A glutamine on one of the target's helices sits in the middle of this site, with acidic residues to one side and a patch of aromatic and aliphatic side chains to the other. The target is an RNA polymerase sigma-70 region 2 domain-containing protein from an unclassified Thermotoga, possibly just one domain of it, and the binder is an antibody Fv. Every structure and binding verdict here comes from computation, not from experiment.

Target sequence: MKSRTERNELFMKYIPLMRSTASRFWKKYKKKIMSYEDLYQTICYLFLYAYELWDPERGKFGPHLKNVLEYKLKAMMKGEKAPRSKEYPFSFLKPKYTLKEEVG

Starting design: VH: QVQLQQSGPELVRPGASVKISCKASGYTFTSYRMNWVKQRPGQGLEWIGWIRPDNGNTKYNEKFKGKATLTVDKSSSTAFMQLSSLTSEDSAVYFCATETTDILAYWGQGTTVTVSS VL: DIVMTQAAFSNPVTLGTSASISCRSSKSLLKDNLFYALYWYLQRPGQSPQLLIYREFIRLSGVPDRFSGSGSGTDFALRISRVEAEDVGVYYCGQALQLPYTFGTGTKLELK

Modelled complex:
Amino acid sequence: MKSRTERNELFMKYIPLMRSTASRFWKKYKKKIMSYEDLYQTICYLFLYAYELWDPERGKFGPHLKNVLEYKLKAMMKGEKAPRSKEYPFSFLKPKYTLKEEVG
Amino acid sequence: QVQLQQSGPELVRPGASVKISCKASGYTFTSYRMNWVKQRPGQGLEWIGWIRPDNGNTKYNEKFKGKATLTVDKSSSTAFMQLSSLTSEDSAVYFCATETTDILAYWGQGTTVTVSS
Amino acid sequence: DIVMTQAAFSNPVTLGTSASISCRSSKSLLKDNLFYALYWYLQRPGQSPQLLIYREFIRLSGVPDRFSGSGSGTDFALRISRVEAEDVGVYYCGQALQLPYTFGTGTKLELK
């Protein structure tokens, strides 16, 4: 059912949604965001995360992707943990808008 | 707009050292690793290492340990690479490249180092 | 170190036709069980490398859709449909799965 070929095809299909999501968050949160391209790269990563979580028997991918993007990006804007390299905190946000990593 | 502006060409003698610079603009310098890449004619691209501008921590390709030293000046948003004990094997174009999201997305224009007797 | 292998030249192509450039890694480039950490760069004569494709198949913003990446495991390809004169240059694959980051030796795209 799920395969890398299907995933990559779905990625191409949903580029318009990912671009529109990027534009909307860029417009609203530009002061917090490092760059448009960094935001878009983060959204592309979230696509891969959303596909891995997706259960086709529970719903269509489009609404699932939209929900994951909205939830995760809004959480990151509040300074919550992001799915990025642990060597850099929330790299698509400017440093003063990110939570510090826990020591340990 | 992200820009990486590198210092100009260097002509140096064997045994000397050279320090090349990479000035960053259009993004927060301290949030991304700065990478350095060597290109010799016919040899393709070799990763030298990276530096975290926020704390100065480095990782080097083992091949370049003792040859390259990476530093930053946060106040000027500038990364530096010093090459020591130069030989003809060090004649190359050197690029800085900023790493966004684990991707070397933005590259400087390159600095040509020529080691000649 | 992960060895990245490319042929030095592609078969020459006619403008408007397709080209394919291959890259092989010495080990799987799967990262986080999510994507292949495989990247494609174009270096035009006299210029710095330009990122085209990251994570095996994702185009960087501004890269034309005639560039596409594919592959799995250790075998990867960059396909260029409707080749244009501006596509001439050397194509490098690179990996960012583990340090040291490594690149292929480059494949030169030539026009007939």

Numbering runs sequentially along each chain. Binder residues carry HC or LC for heavy or light chain, and unprefixed residues are the target's.

That glutamine is Gln41. In the starting model, CDR-H3 gathers around it and Asp38, while CDR-H1 reaches the target's loops at Met34, Tyr88 and Pro95. CDR-L1 and CDR-L2 cover the greasier helical surface around Phe11, Tyr45 and Leu48. Each trial is compared with the baseline, the best design up to that point.

Trial 1 is LC F57W, and predicted binding is weaker. LC Phe57, in CDR-L2, rests against Asn8, Phe11 and Met12. With tryptophan, the model finds no reliable placement for the antibody, so there are no new contacts to inspect. The larger ring may simply not fit the space.

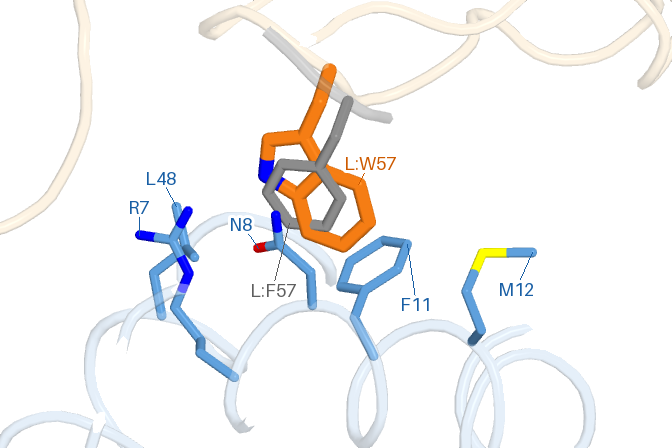
LC F57W near Arg7, Asn8, Phe11, Met12 and Leu48, with the old side chain gray, the new one orange and target residues blue. Throughout, dashed lines are the polar contacts of just the one model drawn; the discussion ignores those that don't recur across predictions.

Trial 2, LC L34Q, gives a poorer predicted binder. LC Leu34, in CDR-L1, lies against Tyr45 and Glu52, and its backbone hydrogen-bonds to Arg7. Glutamine leaves the docking uncertain. It could in principle keep a backbone bond, so the likelier problem is putting a polar amide where leucine covers a tyrosine ring.

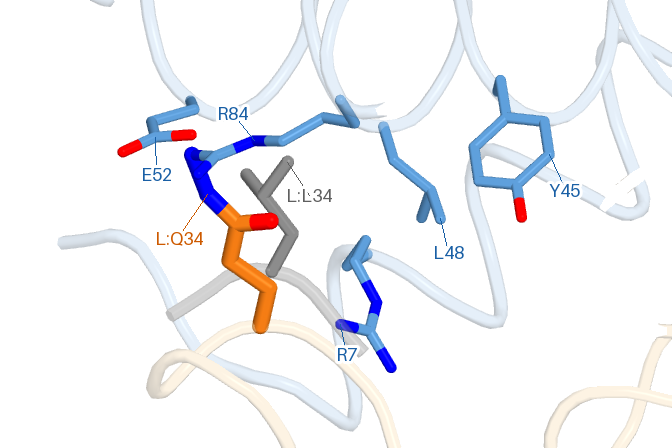
LC L34Q with Arg7, Tyr45, Leu48, Glu52 and Arg84.

Trial 3 combines HC R33Y, LC L34Q and LC S61M, and predicted affinity falls. In the baseline, HC Arg33 in CDR-H1 leans on Tyr88 and bonds to it through the backbone. LC Ser61 in CDR-L2 hydrogen-bonds to Arg19 and Glu37, which a methionine side chain cannot reproduce. No dependable complex emerges, but LC L34Q is already unfavorable alone, so the other two swaps can't be judged.

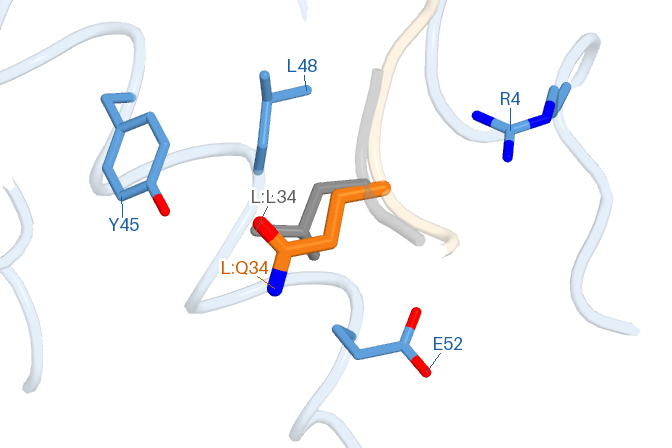
LC L34Q, overlaid on the earlier design's pose, with Arg4, Tyr45, Leu48 and Glu52.

With HC T101S, LC L30P and LC Y36R together, trial 4 is predicted to bind worse. HC Thr101 in CDR-H3 hydrogen-bonds to Asp38 and Gln41. In CDR-L1, LC Tyr36 sits against Arg4, and LC Leu30 has no consistent partner on the target. The variant's pose is unresolved. Serine loses a methyl, proline may distort the loop, and arginine brings a positive charge toward Arg4; any of these could be responsible.

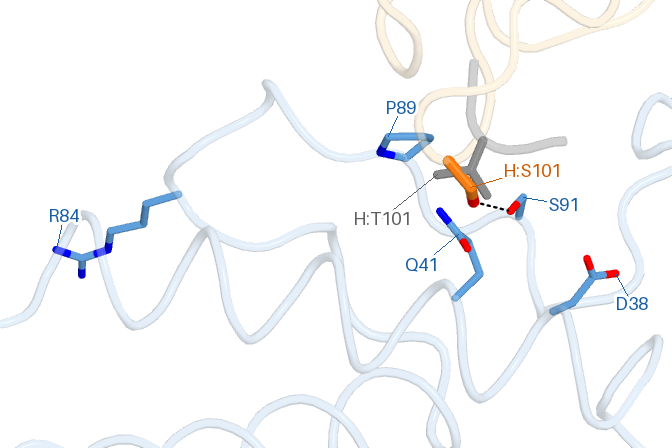
HC T101S among Asp38, Gln41, Arg84, Pro89 and Ser91.

In trial 5, LC L34V, predicted binding is weaker. Leucine's contacts with Tyr45 and Glu52 give way to an uncertain docking. Valine is nonpolar, but shorter and branched next to the backbone. Taken with the glutamine result, this suggests the position needs leucine's reach as well as its hydrophobicity.

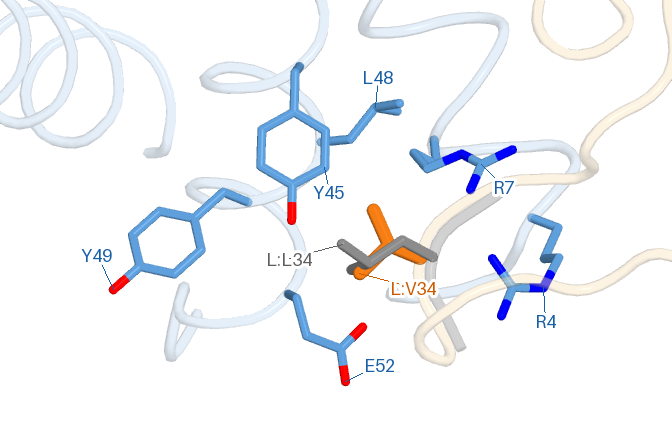
LC L34V with Arg4, Arg7, Tyr45, Leu48, Tyr49 and Glu52.

Trial 6 makes the swap LC N33G, and predicted affinity rises sharply. LC Asn33 in CDR-L1 only grazes Glu52, and glycine only grazes Glu52 and Arg84, so local contacts don't explain the gain. Glycine may let the loop carrying LC Leu34 and LC Phe35 settle more comfortably.

The interface also shifts elsewhere. HC Ser31 meets Pro95, HC Asp54 hydrogen-bonds to Tyr88, and HC Glu99 ends up near the like-charged Glu87. Meanwhile HC Arg33 stops leaning on Tyr88, HC Thr100 loses its bond to Gln41, and LC Phe57 leaves Met12. This design becomes the baseline.

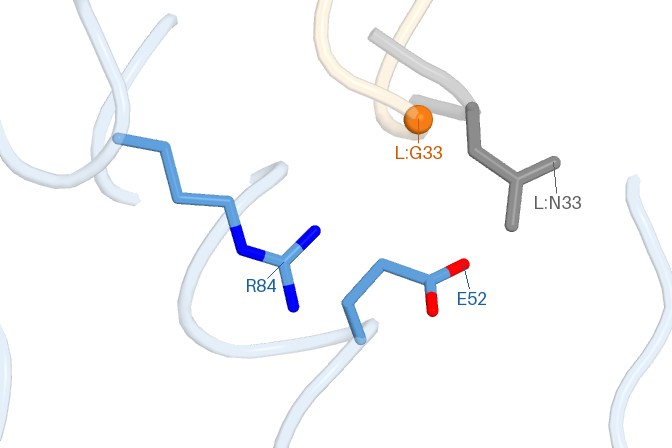
LC N33G beside Glu52 and Arg84.

Trial 7, HC A105Y, is predicted to bind worse. HC Ala105 in CDR-H3 makes no lasting contact with the target. Tyrosine reaches Glu37, but the bond from HC Asp54 to Tyr88 disappears. The added bulk may nudge the heavy chain out of position, costing more than the new contact brings.

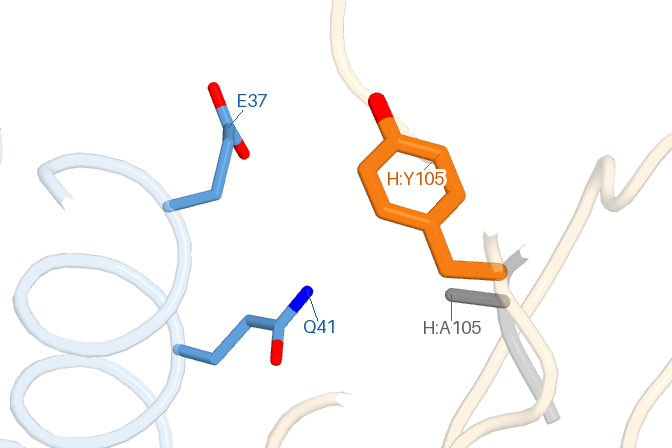
HC A105Y with Glu37 and Gln41.

For trial 8, LC F57N, predicted binding is much weaker. In this baseline LC Phe57 nestles among Arg7, Asn8, Phe11 and Leu48, and with asparagine no convincing complex forms. A small polar side chain can hardly replace that ring. Since tryptophan also does worse, the spot seems to call for a hydrophobic group of about phenylalanine's size.

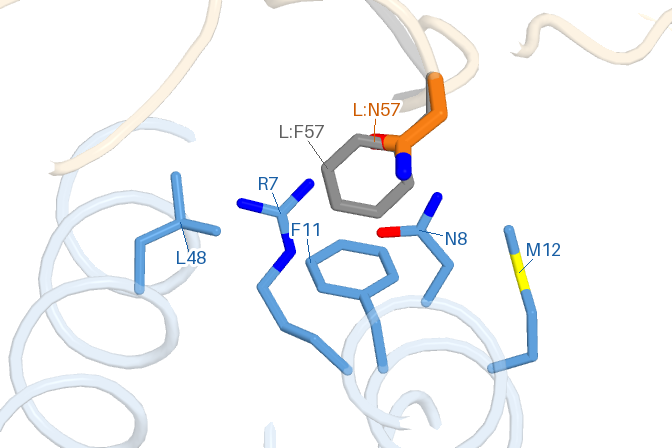
LC F57N, overlaid on the earlier design's pose, with Arg7, Asn8, Phe11, Met12 and Leu48.

Predicted affinity falls in trial 9, HC I103V. HC Ile103 in CDR-H3 presses against Gln41, whereas valine, one carbon smaller, hardly reaches it. HC Tyr32 also stops resting on Asp38, and Arg7 loses both its salt bridge with LC Glu56 and its contact with LC Phe57. Isoleucine's extra carbon may help seat both chains.

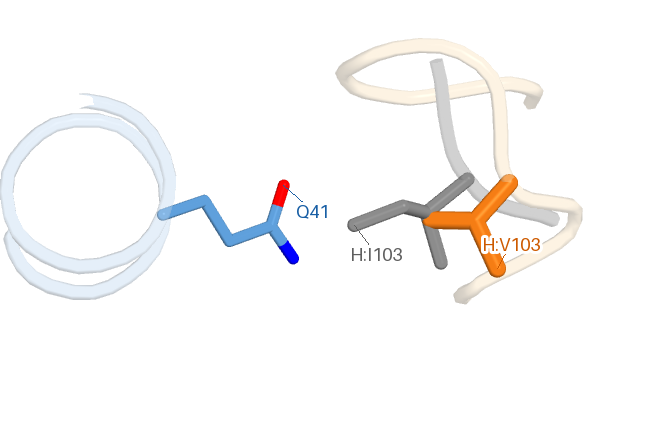
HC I103V next to Gln41.

Trial 10, LC F35M, yields a far poorer predicted binder. LC Phe35 in CDR-L1 covers Tyr45 and Leu48, and the methionine variant cannot be placed with confidence. Methionine is hydrophobic too, so the flat, rigid ring is probably what suits this patch.

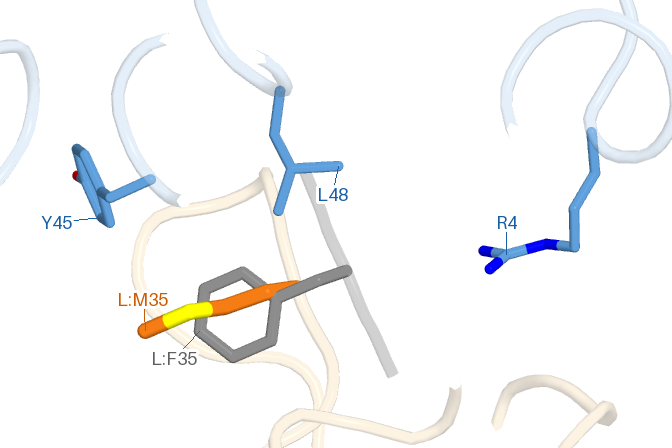
LC F35M with Arg4, Tyr45 and Leu48.

Trial 11 is LC L60A, which is predicted to bind worse. LC Leu60 in CDR-L2 just brushes Glu37 and Gln41, and alanine keeps neither contact. The HC Asp54 bond to Tyr88 goes, as does the close approach of HC Glu99 to Glu87. Such distant changes suggest that leucine helps set the antibody's angle, though its own contacts explain little.

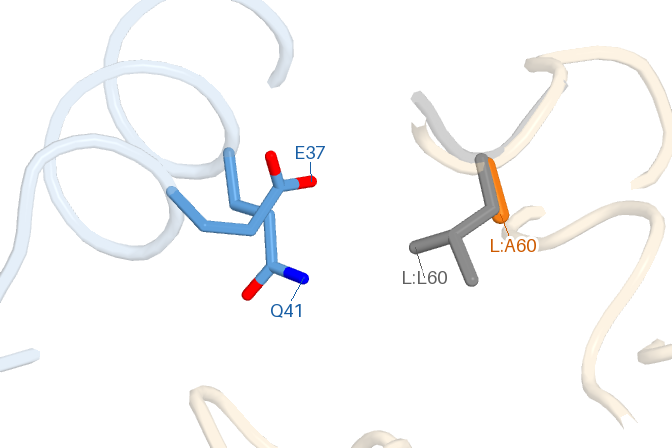
LC L60A with Glu37 and Gln41.

In trial 12, HC T100E, predicted affinity falls steeply. HC Thr100 in CDR-H3 lies at the edge of contact with Asp38 and Gln41, and glutamate leaves no trustworthy pose. A longer, negative side chain beside Asp38 plausibly brings both crowding and repulsion.

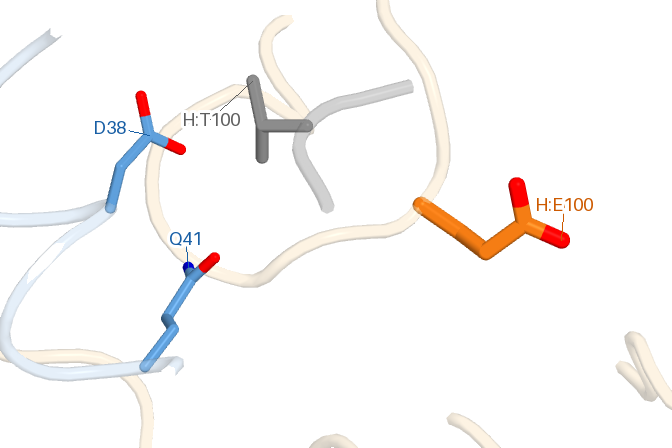
HC T100E, overlaid on the earlier design's pose, with Asp38 and Gln41.

Trial 13 tries HC R52K, and predicted binding is weaker. HC Arg52 in CDR-H2 lies against Tyr88, while lysine finds no stable partner. LC Leu60 gains contact with Glu37, but HC Ser31 leaves Pro95, HC Arg33 loses a salt bridge with Glu87, and HC Asp54 loses its bond to Tyr88. The charge is unchanged, so arginine's flat guanidinium group, well suited to an aromatic ring, is the likely difference.

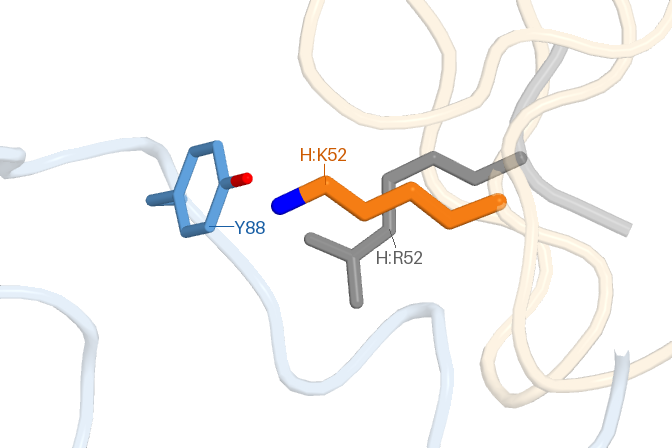
HC R52K beside Tyr88.

Trial 14 brings together HC S31R, HC Y32R and HC E99N, and the result is a far better predicted binder. In CDR-H1, HC Arg31 keeps serine's contacts with Met34 and Pro95 and adds hydrogen bonds to Ser91 and the Leu93 backbone. HC Tyr32 had touched Met34 and Asp38 and hydrogen-bonded to the latter; arginine forms a salt bridge with Asp38 and a hydrogen bond to Ser35. In CDR-H3, HC Asn99 has no regular target contact, but it removes the negative charge near Glu87.

HC Thr100 regains its bond to Gln41, and HC Thr101 adds packing and a backbone bond with Asp38. The HC Asp54 bond to Tyr88 and the LC Ile58 contact with Cys44 are lost. All three swaps make the binder more positive opposite an acidic surface, a plausible reason for the gain, though none can be credited alone. They all enter the baseline.

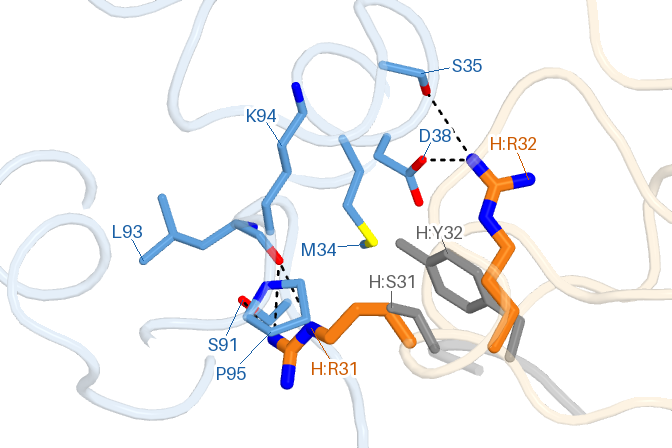
HC S31R and HC Y32R with Met34, Ser35, Asp38, Ser91, Leu93, Lys94 and Pro95.

With HC R31G in trial 15, predicted affinity rises. Glycine gives up arginine's hydrogen bonds to Ser91 and Leu93 and only skims Met34 and Pro95, while HC Arg52 gains a salt bridge with Glu101. Less bulk or more backbone freedom may let the neighboring loops fit better. HC Arg31 is evidently dispensable, which points to HC Y32R, HC E99N or both as the useful part of trial 14. Glycine is carried forward.

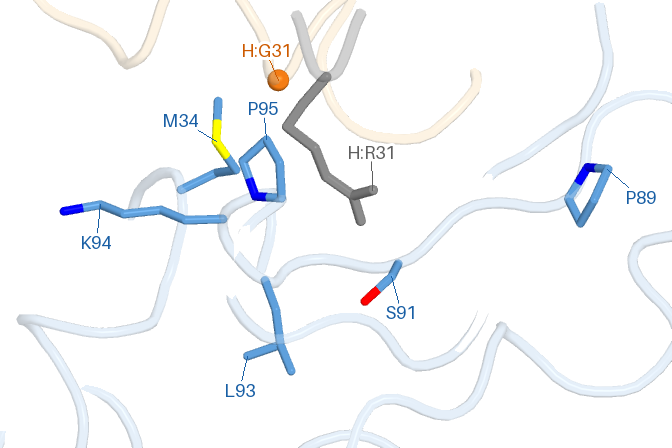
HC R31G with Met34, Pro89, Ser91, Leu93, Lys94 and Pro95.

Trial 16, HC D54I, leaves predicted binding about the same. HC Asp54 in CDR-H2 has no persistent contact in this baseline, and isoleucine settles against Pro95 and Val103. HC Arg33 picks up packing and a hydrogen bond with the Gly104 backbone, and HC Arg52 trades Glu101 for Glu102. These contacts mostly involve the target's tail, which may be too mobile to reward them. The baseline stays as it is.

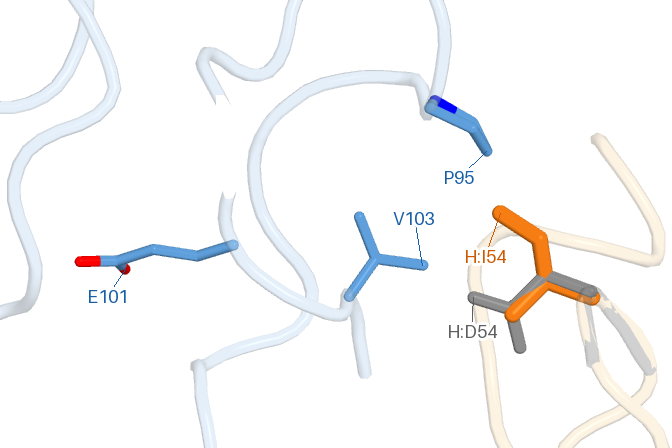
HC D54I with Pro95, Glu101 and Val103.

The best design overall is the one from trial 15, which differs from the start by LC N33G, HC S31G, HC Y32R and HC E99N. It is predicted to bind far better than the starting antibody, and its interface is modelled with confidence.

Final design: VH: QVQLQQSGPELVRPGASVKISCKASGYTFTGRRMNWVKQRPGQGLEWIGWIRPDNGNTKYNEKFKGKATLTVDKSSSTAFMQLSSLTSEDSAVYFCATNTTDILAYWGQGTTVTVSS VL: DIVMTQAAFSNPVTLGTSASISCRSSKSLLKDGLFYALYWYLQRPGQSPQLLIYREFIRLSGVPDRFSGSGSGTDFALRISRVEAEDVGVYYCGQALQLPYTFGTGTKLELK

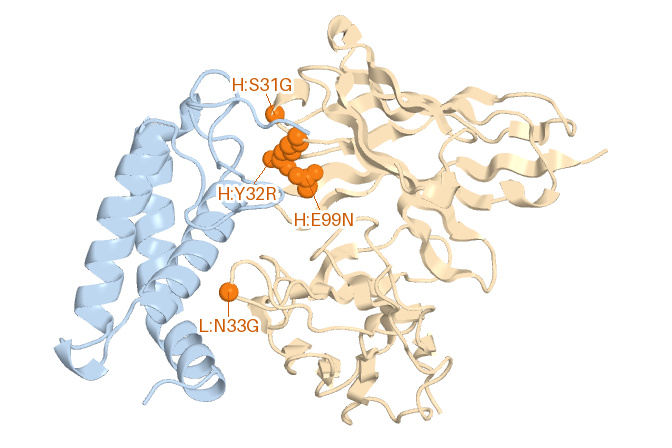
The whole final complex, with the target pale blue, the binder pale orange and side chains that differ from the start as orange spheres.

On the helical patch of Phe11, Tyr45 and Leu48, the predictions favor closely fitted hydrophobic side chains: LC Phe57, LC Phe35 and LC Leu34. Around Asp38 and Gln41, the preferred design uses the small hydroxyl side chains of HC Thr100 and HC Thr101, with HC Ile103 for packing. It pairs HC Arg32 with Asp38 and keeps HC position 99 neutral, though those two swaps are only tested together. Arginine is favored over lysine at HC position 52, and glycine at LC position 33 and HC position 31, probably for loop fit. At the rim, LC Glu56 pairs with Arg7, and LC Ser61 bonds to Arg19 and Glu37.

The predictions argue against acidic side chains near Asp38, resizing the light chain's hydrophobic anchors or making them polar, trimming HC Ile103 or LC Leu60, and adding bulk at HC position 105. Extra contacts at the edge of the site are not enough by themselves to raise predicted affinity.